Interviewer: How does an antibody grip a largely helical surface where greasy side chains lie among charged and polar ones? That is the problem posed by this site on phycobilisome degradation protein NblA from Oscillatoria.

The target sequence is: MISDIIKQVLQTGYLSVTTEQKLRLMFENCSTLEELDALSDLQEAILSGQVTRDLCVNAYERGSVAVE

The starting antibody Fv is: VH: EVQLVESGGGLVQPGGSLRLSCAASGFTSSSFAMHWVRQAPGKGLEWVASIVATFGFTSYADSVKGRFTISADTSKNTAYLQMNSLRAEDTAVYYCARIIRVRFGGFGLTHRGFAYWGQGTLVTVSS VL: DIQMTQSPSSLSASVGDRVTITCRASQSIDDYLAWYQQKPGKAPKLLIYSADTLESGVPSRFSGSRSGTDFTLTISSLQPEDFATYYCQQYDSTPYTFGQGTKVEIK

In silico complex, binder last:
């Protein structure tokens, strides 16, 4: 479940590109209030510095083009 | 003061494109999702799209999937709706709206539905 | 997708009447049901959230209730400013869905 994934991220303090992409796909399929609440908690943890978000470097390297 | 202001509506031919903007002010950083809801003349309300701005996570109604793209610029507290391949049935007033979440004791949030709405911007798709 | 079936589609009433509007969800939405009032040319205005909680500044003649997946908006004594269209909406999960609306007209 999305909330279980976010709980693990909150415990480790690290949000990987792979985990963020998994969360994106789960949100796009169907998002519930529980899932939105968990995403809000994750956002607050990132803003406070409790969680470090990996900035999509690997996704850009695999298929990205320098684009304006 | 909490405010949502839509802009960018107008008259466009079928197959054309428009980009709507929704500028938000007076919101705290804890309010992180933005939604578009539309209303065809004389008709009911239809949810169109949502974005969780920090992550760029998006969701769309089936009626617009593949044609509309929601995006956000968090530095400007602004959401956008890019509307491509417009059809006559897309004619509507487009509102932006926010769901407000209030953390109230213990586990779980109290959610107030769409507590804030802009005044709407009219999109007319006609030959 | 969760379908919201609202009834009636319209009604005529006099000032002072008790008005009841119903909304049925096609599946459980817990209490995540809102009611909105909309006047011509204006954005919807939130009246009730969480099925039965009155939004701040909304007159106490408005109330909401739930029985399973059936939800009710009641106006205990209709006032002239209450002639409007009313919508229910589930916000439990995407796609968020609205009832068809109920137009309340002067008799």

Designer: The structures and outcomes here are all computed, with no affinity measurements behind them. Numbering is sequential along each chain, and each trial modifies the running best.

Interviewer: With heavy-chain V52A, in CDR-H2, is the complex more or less stable?

Designer: Less stable, by prediction. Alanine still touches target Phe27, but probably covers the ring less fully than branched valine. The starting design stays.

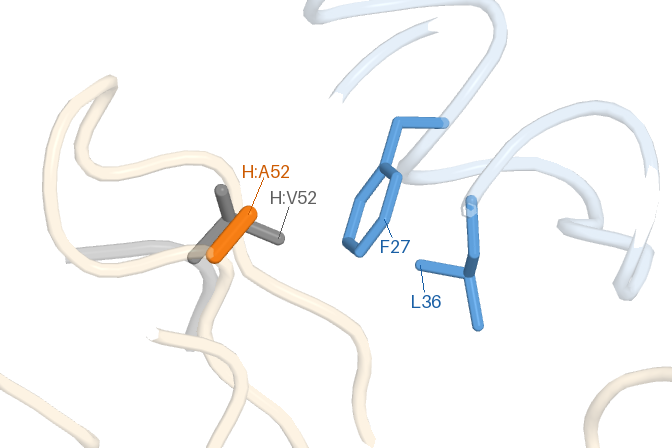
Heavy-chain V52A beside target Phe27 and Leu36, with the old side chain gray, the new one orange and target residues blue. Each close-up shows one of several predicted models, with close polar atoms joined by dashes; the text follows the consensus of the predictions, so the two can differ.

Interviewer: How does heavy-chain A33L with light-chain S93Q affect recognition?

Designer: Predicted recognition improves, and both mutations carry forward. In CDR-H1, leucine reaches target Leu36, where alanine has no lasting contact. In CDR-L3, glutamine rests against target Thr32 as serine does. Added hydrophobic burial is plausible, but neither mutation is tested alone.

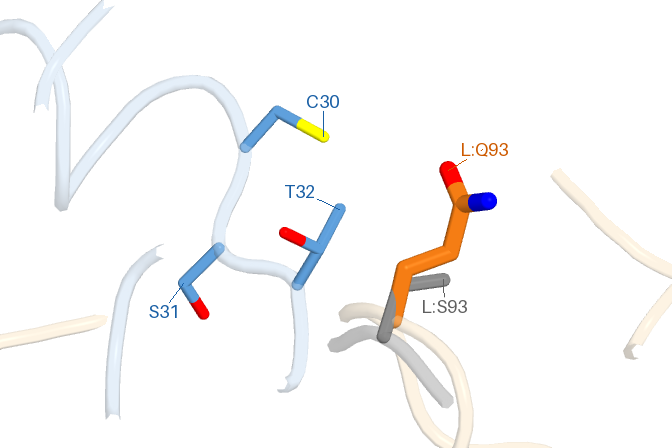
Light-chain S93Q beside target Cys30, Ser31 and Thr32.

Interviewer: Does heavy-chain H111I, in CDR-H3, strengthen or weaken the complex?

Designer: It weakens the modelled complex. Isoleucine keeps the contact with target Leu33 but cannot replace histidine's hydrogen bond to target Asp37. That loss may outweigh a new salt bridge between heavy-chain Arg101 and target Asp41.

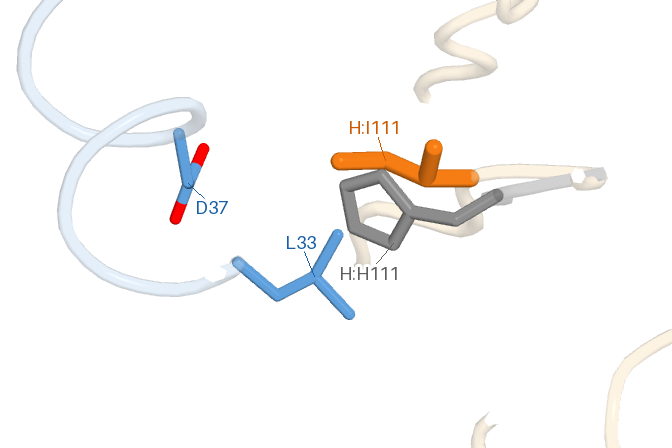
Heavy-chain H111I beside target Leu33 and Asp37.

Interviewer: Is heavy-chain F32Q/R103K with light-chain T94S favourable for binding?

Designer: No, it is predicted to be unfavourable. Lysine preserves the salt bridge to target Asp41, and serine the hydrogen bonds to target Ser31. Glutamine keeps phenylalanine's contact with target Gln43 but loses Leu39 and Ser40, while heavy-chain Thr54 loses its hydrogen bond to that same Gln43. No single mutation can be blamed.

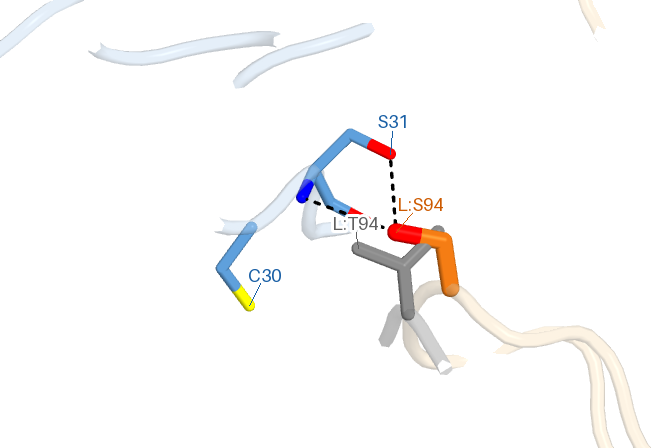
Light-chain T94S beside target Cys30 and Ser31.

Interviewer: Would heavy-chain R101A/H111F make the complex more or less stable?

Designer: Less stable, as computed. Alanine removes arginine's salt bridge to target Asp37, and phenylalanine removes histidine's hydrogen bond to it. The new ring lies against target Leu33, Leu36 and Asp37, but packing seems poor compensation for depriving a carboxylate of polar partners.

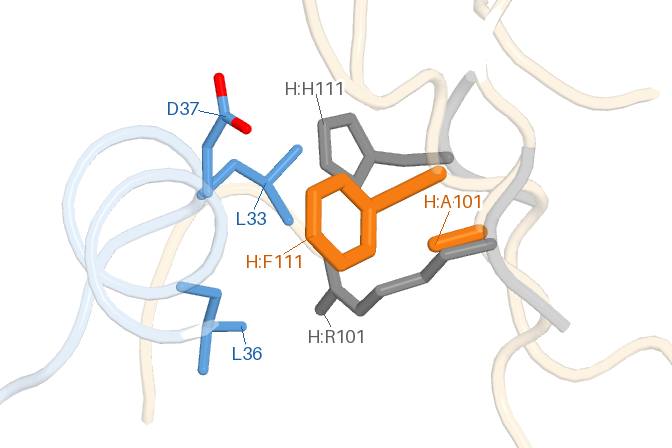
Heavy-chain R101A/H111F beside target Leu33, Leu36 and Asp37.

Interviewer: What happens to recognition with heavy-chain F32W/F57Y and light-chain Y32D?

Designer: It is predicted to suffer. Tyrosine keeps most of phenylalanine's packing and adds hydrogen bonds to target Glu20. Tryptophan, however, loses target Leu39 and Ser40 and only grazes Gln43. Aspartate replaces an aromatic ring with a charge against target Leu33, which may be costly.

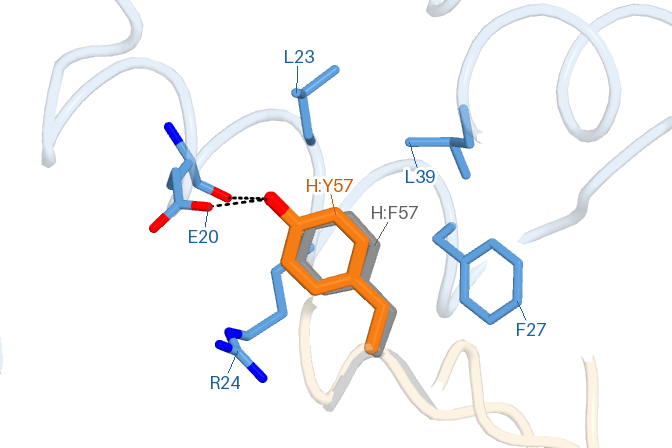
Heavy-chain F57Y beside target Glu20, Leu23, Arg24, Phe27 and Leu39.

Interviewer: Does heavy-chain T54S strengthen the complex or weaken it?

Designer: Neither, in the prediction, so threonine stays. Serine still touches and hydrogen-bonds to target Gln43, suggesting that threonine's methyl group adds little in this part of CDR-H2.

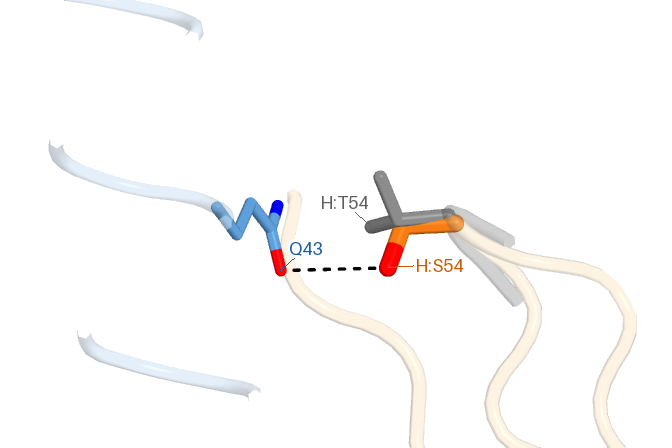
Heavy-chain T54S beside target Gln43.

Interviewer: Is light-chain T94A a favourable change?

Designer: No, predicted binding is worse. The backbone-to-backbone hydrogen bond with target Ser31 survives, but the side-chain bonds to that residue disappear. Serine retains them in the earlier combination, so the hydroxyl probably matters.

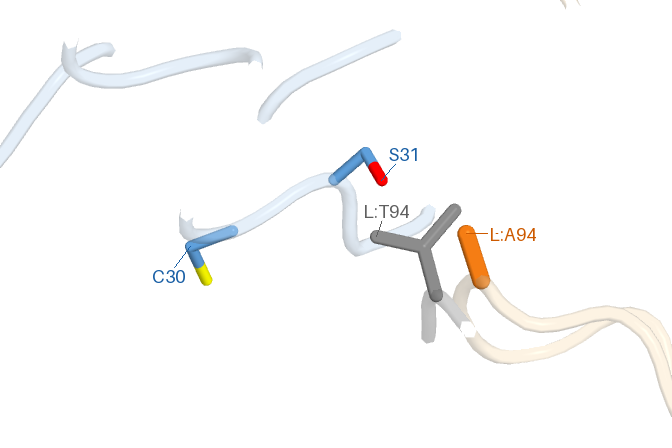
Light-chain T94A beside target Cys30 and Ser31.

Interviewer: With heavy-chain T58M and light-chain D92W/Y96W, does stability rise or fall?

Designer: Computed stability falls. Methionine, like threonine, only skims target Phe27 and Glu28. Light-chain Trp92 keeps the backbone bond to target Leu33, and light-chain Trp96 meets target Leu36 more fully than tyrosine. Light-chain Thr94 loses its bond to the target Ser31 side chain, but these mixed changes do not clearly explain the result.

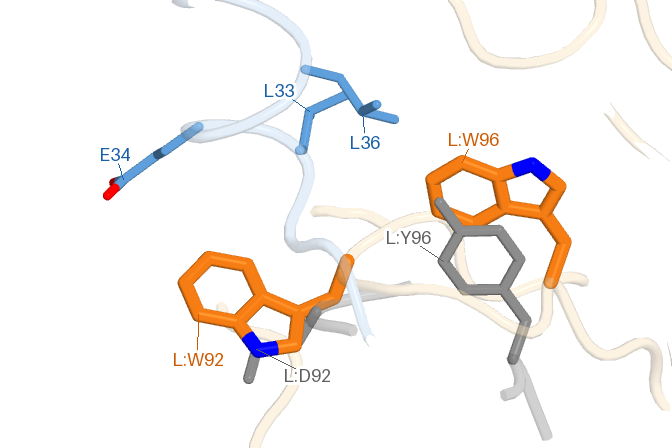
Light-chain D92W/Y96W beside target Leu33, Glu34 and Leu36.

Interviewer: How does heavy-chain G108K affect recognition?

Designer: Predicted recognition looks essentially the same, so glycine stays. Neither residue makes a persistent target contact from this CDR-H3 position, and the added charge apparently finds no partner.

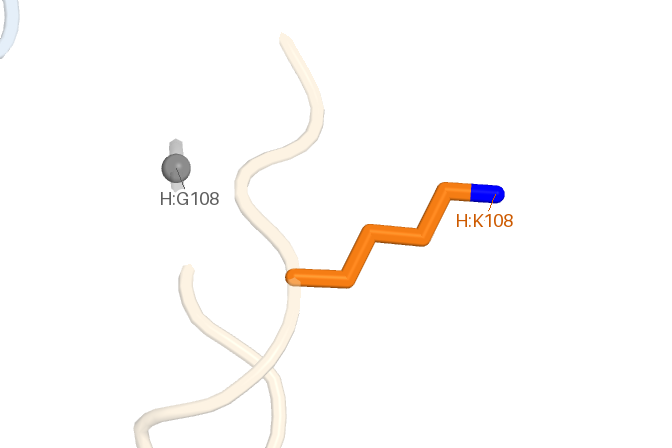
Heavy-chain G108K, with the old binder laid onto the new pose and no target residue close enough to draw.

Interviewer: Does heavy-chain G56F with light-chain Y96D strengthen or weaken the complex?

Designer: It greatly weakens the modelled complex. Phenylalanine keeps glycine's backbone bond to target Arg24, but aspartate loses tyrosine's faint contact with target Leu36, and heavy-chain Phe32 loses its packing. Bulk may strain CDR-H2, or charge may be unwelcome near the leucine; the trial cannot separate these.

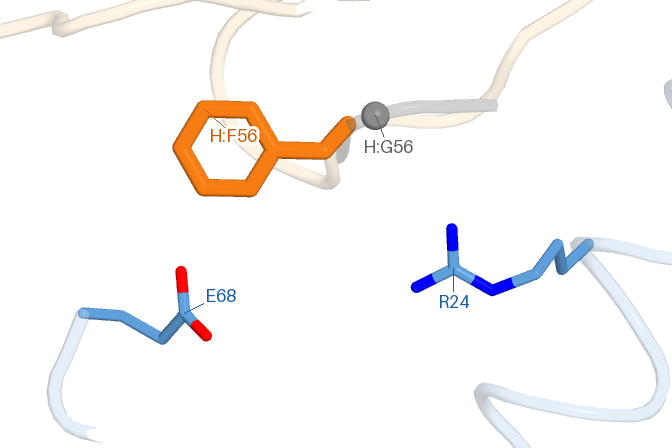
Heavy-chain G56F beside target Arg24 and Glu68.

Interviewer: Is heavy-chain F57P/T58L/L109F favourable for binding?

Designer: No, it is predicted to be very unfavourable. Proline gives up the ring's contacts with target Glu20, Leu23, Arg24, Phe27 and Leu39, and the pose shifts. Heavy-chain Leu58 now reaches target Leu36, while heavy-chain Phe109 meets target Asp37 as leucine does. Losing that broad aromatic contact is the likeliest cause, though it is not isolated.

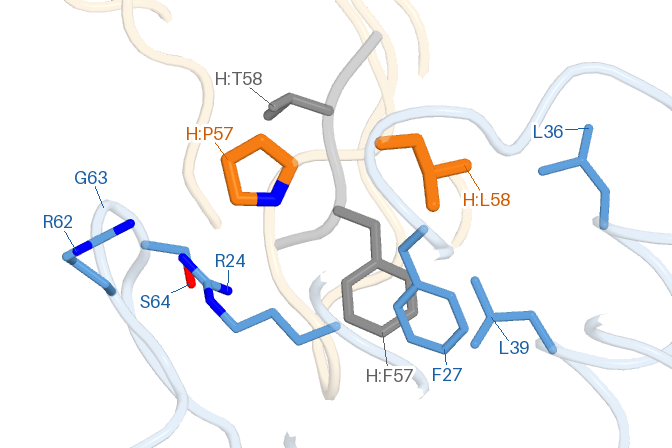
Heavy-chain F57P/T58L with target residues including Arg24, Phe27, Leu36, Leu39 and Ser64.

Interviewer: Would heavy-chain F32W/S59N with light-chain Y32S leave the complex more or less stable?

Designer: About equally stable, by prediction, so none is kept. Tryptophan again only brushes target Gln43, and the light-chain serine scarcely reaches target Leu33. Asparagine stays against target Phe27 and adds a hydrogen bond to its backbone, perhaps offsetting those losses.

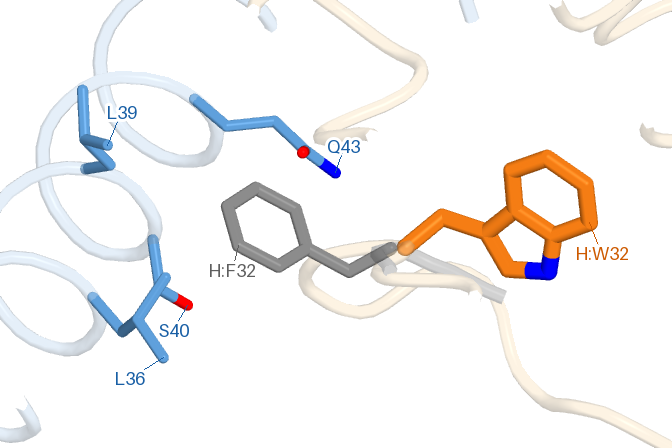
Heavy-chain F32W beside target Leu36, Leu39, Ser40 and Gln43.

Interviewer: What does heavy-chain T54Y do to recognition?

Designer: Predicted recognition improves, giving a new running best. Tyrosine gives up threonine's hydrogen bond to target Gln43 but spreads across Gln43, Ile46 and Leu47. The pose shifts and heavy-chain Phe32 loses its packing, so covering this hydrophobic patch appears to be worth more.

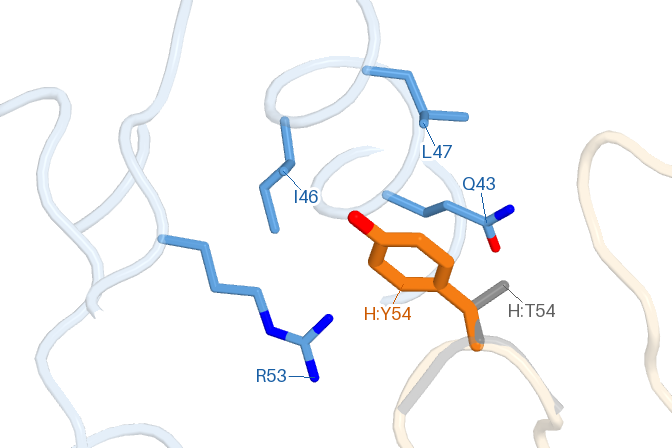
Heavy-chain T54Y beside target Gln43, Ile46, Leu47 and Arg53.

Interviewer: Does heavy-chain L109S strengthen or weaken that complex?

Designer: Neither, as modelled, and leucine stays. Packing against target Asp37 becomes a hydrogen bond to it, and heavy-chain Arg101 and Arg103 gain salt bridges to target Asp41 and Glu44 respectively. The cost of stripping water from these groups may cancel the gain.

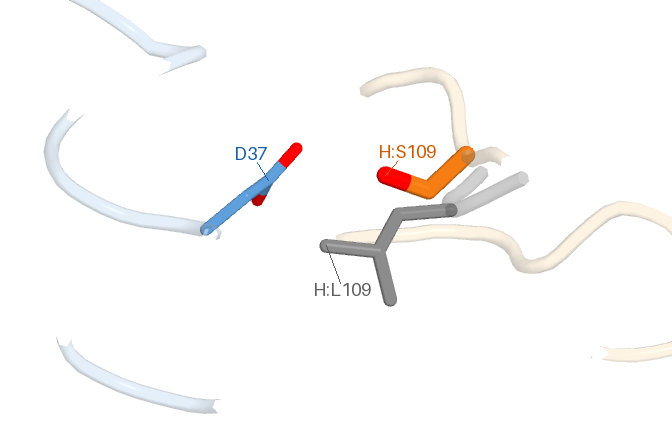
Heavy-chain L109S beside target Asp37.

Interviewer: Is light-chain Y91F favourable?

Designer: No, it is unfavourable for predicted binding. Either ring sits against target Leu33, so the contacts do not explain why removing this CDR-L3 hydroxyl hurts.

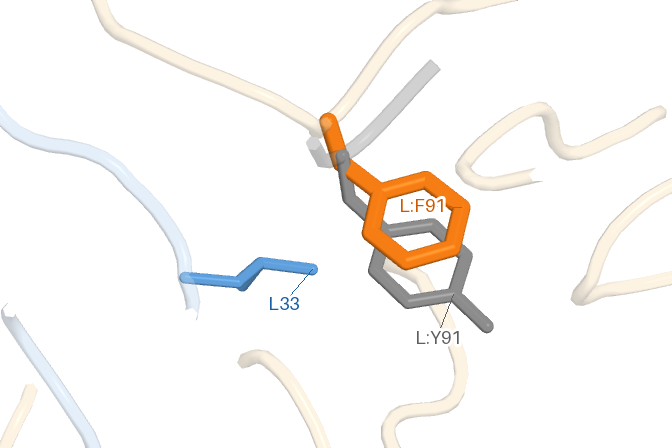
Light-chain Y91F beside target Leu33.

Interviewer: With heavy-chain V52M/R101W/R103N, is the complex more or less stable?

Designer: More stable, by prediction, and all three carry forward. Methionine keeps valine's contact with target Phe27 and also reaches Leu39. The arginines' salt bridges to target Asp37 and Asp41 vanish; tryptophan just grazes target Leu36, and asparagine target Ser40 and Glu44. Better hydrophobic filling may help, but the pose shifts and the credit belongs to the set.

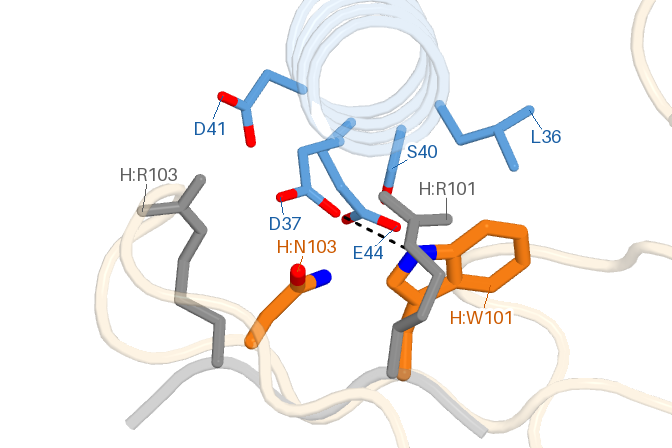
Heavy-chain R101W/R103N beside target Leu36, Asp37, Ser40, Asp41 and Glu44.

Interviewer: How does heavy-chain Y54T with light-chain Y96V affect recognition?

Designer: Predicted recognition suffers badly. Threonine regains hydrogen bonding to target Gln43 but loses Ile46, and valine falls short of target Leu36. Heavy-chain Phe55 also loses its backbone bond to target Arg24. This fits tyrosine's earlier advantage over threonine, though the light-chain mutation may contribute too.

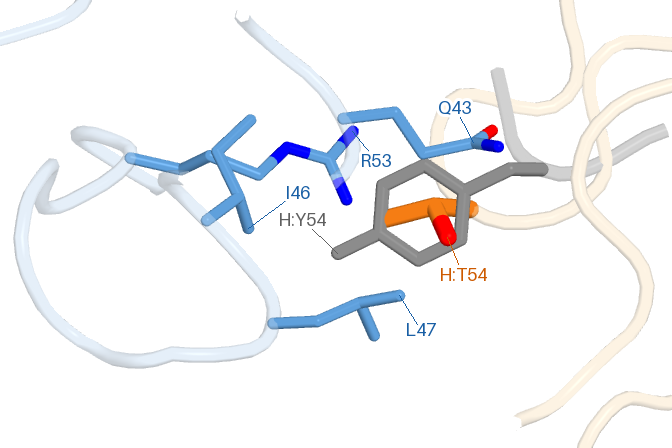
Heavy-chain Y54T beside target Gln43, Ile46, Leu47 and Arg53.

Interviewer: Which design is best overall?

Designer: The one carrying heavy-chain A33L/V52M/T54Y/R101W/R103N and light-chain S93Q. It is predicted to bind far better than the start, with a confidently modelled interface.

Its sequence is: VH: EVQLVESGGGLVQPGGSLRLSCAASGFTSSSFLMHWVRQAPGKGLEWVASIMAYFGFTSYADSVKGRFTISADTSKNTAYLQMNSLRAEDTAVYYCARIIWVNFGGFGLTHRGFAYWGQGTLVTVSS VL: DIQMTQSPSSLSASVGDRVTITCRASQSIDDYLAWYQQKPGKAPKLLIYSADTLESGVPSRFSGSRSGTDFTLTISSLQPEDFATYYCQQYDQTPYTFGQGTKVEIK

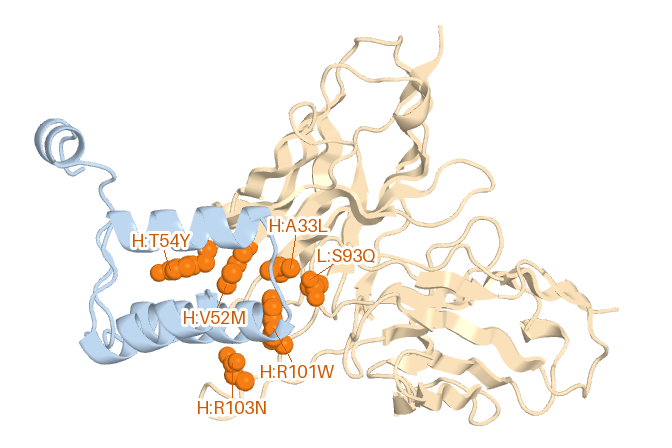
The whole final complex, target pale blue and binder pale orange, with side chains that differ from the start as orange spheres.

Interviewer: So what does this target want from a binder?

Designer: The predictions favour broad hydrophobic coverage from heavy-chain CDR-H2. Its Tyr54 and Phe55 cover the target around Gln43 and Ile46, while its Phe57 and Met52 meet target Phe27 and Leu39. Heavy-chain Leu33 adds contact with target Leu36, although it and the methionine are supported only in combinations.

They also favour selected polar contacts: heavy-chain His111 bonding to target Asp37, a hydroxyl at light-chain position 94 for target Ser31, and backbone bonds to target Arg24 and Leu33. Light-chain Tyr32 and Tyr91 supply rings against that leucine. The CDR-H3 salt bridges appear dispensable.

The predictions argue against shrinking heavy-chain position 52, making heavy-chain position 111 purely hydrophobic, or removing the hydroxyl at light-chain position 91 or 94. The largest predicted losses come from combinations that replace heavy-chain Gly56 or Phe57, or put a small residue in place of light-chain Tyr96, so those positions are best preserved.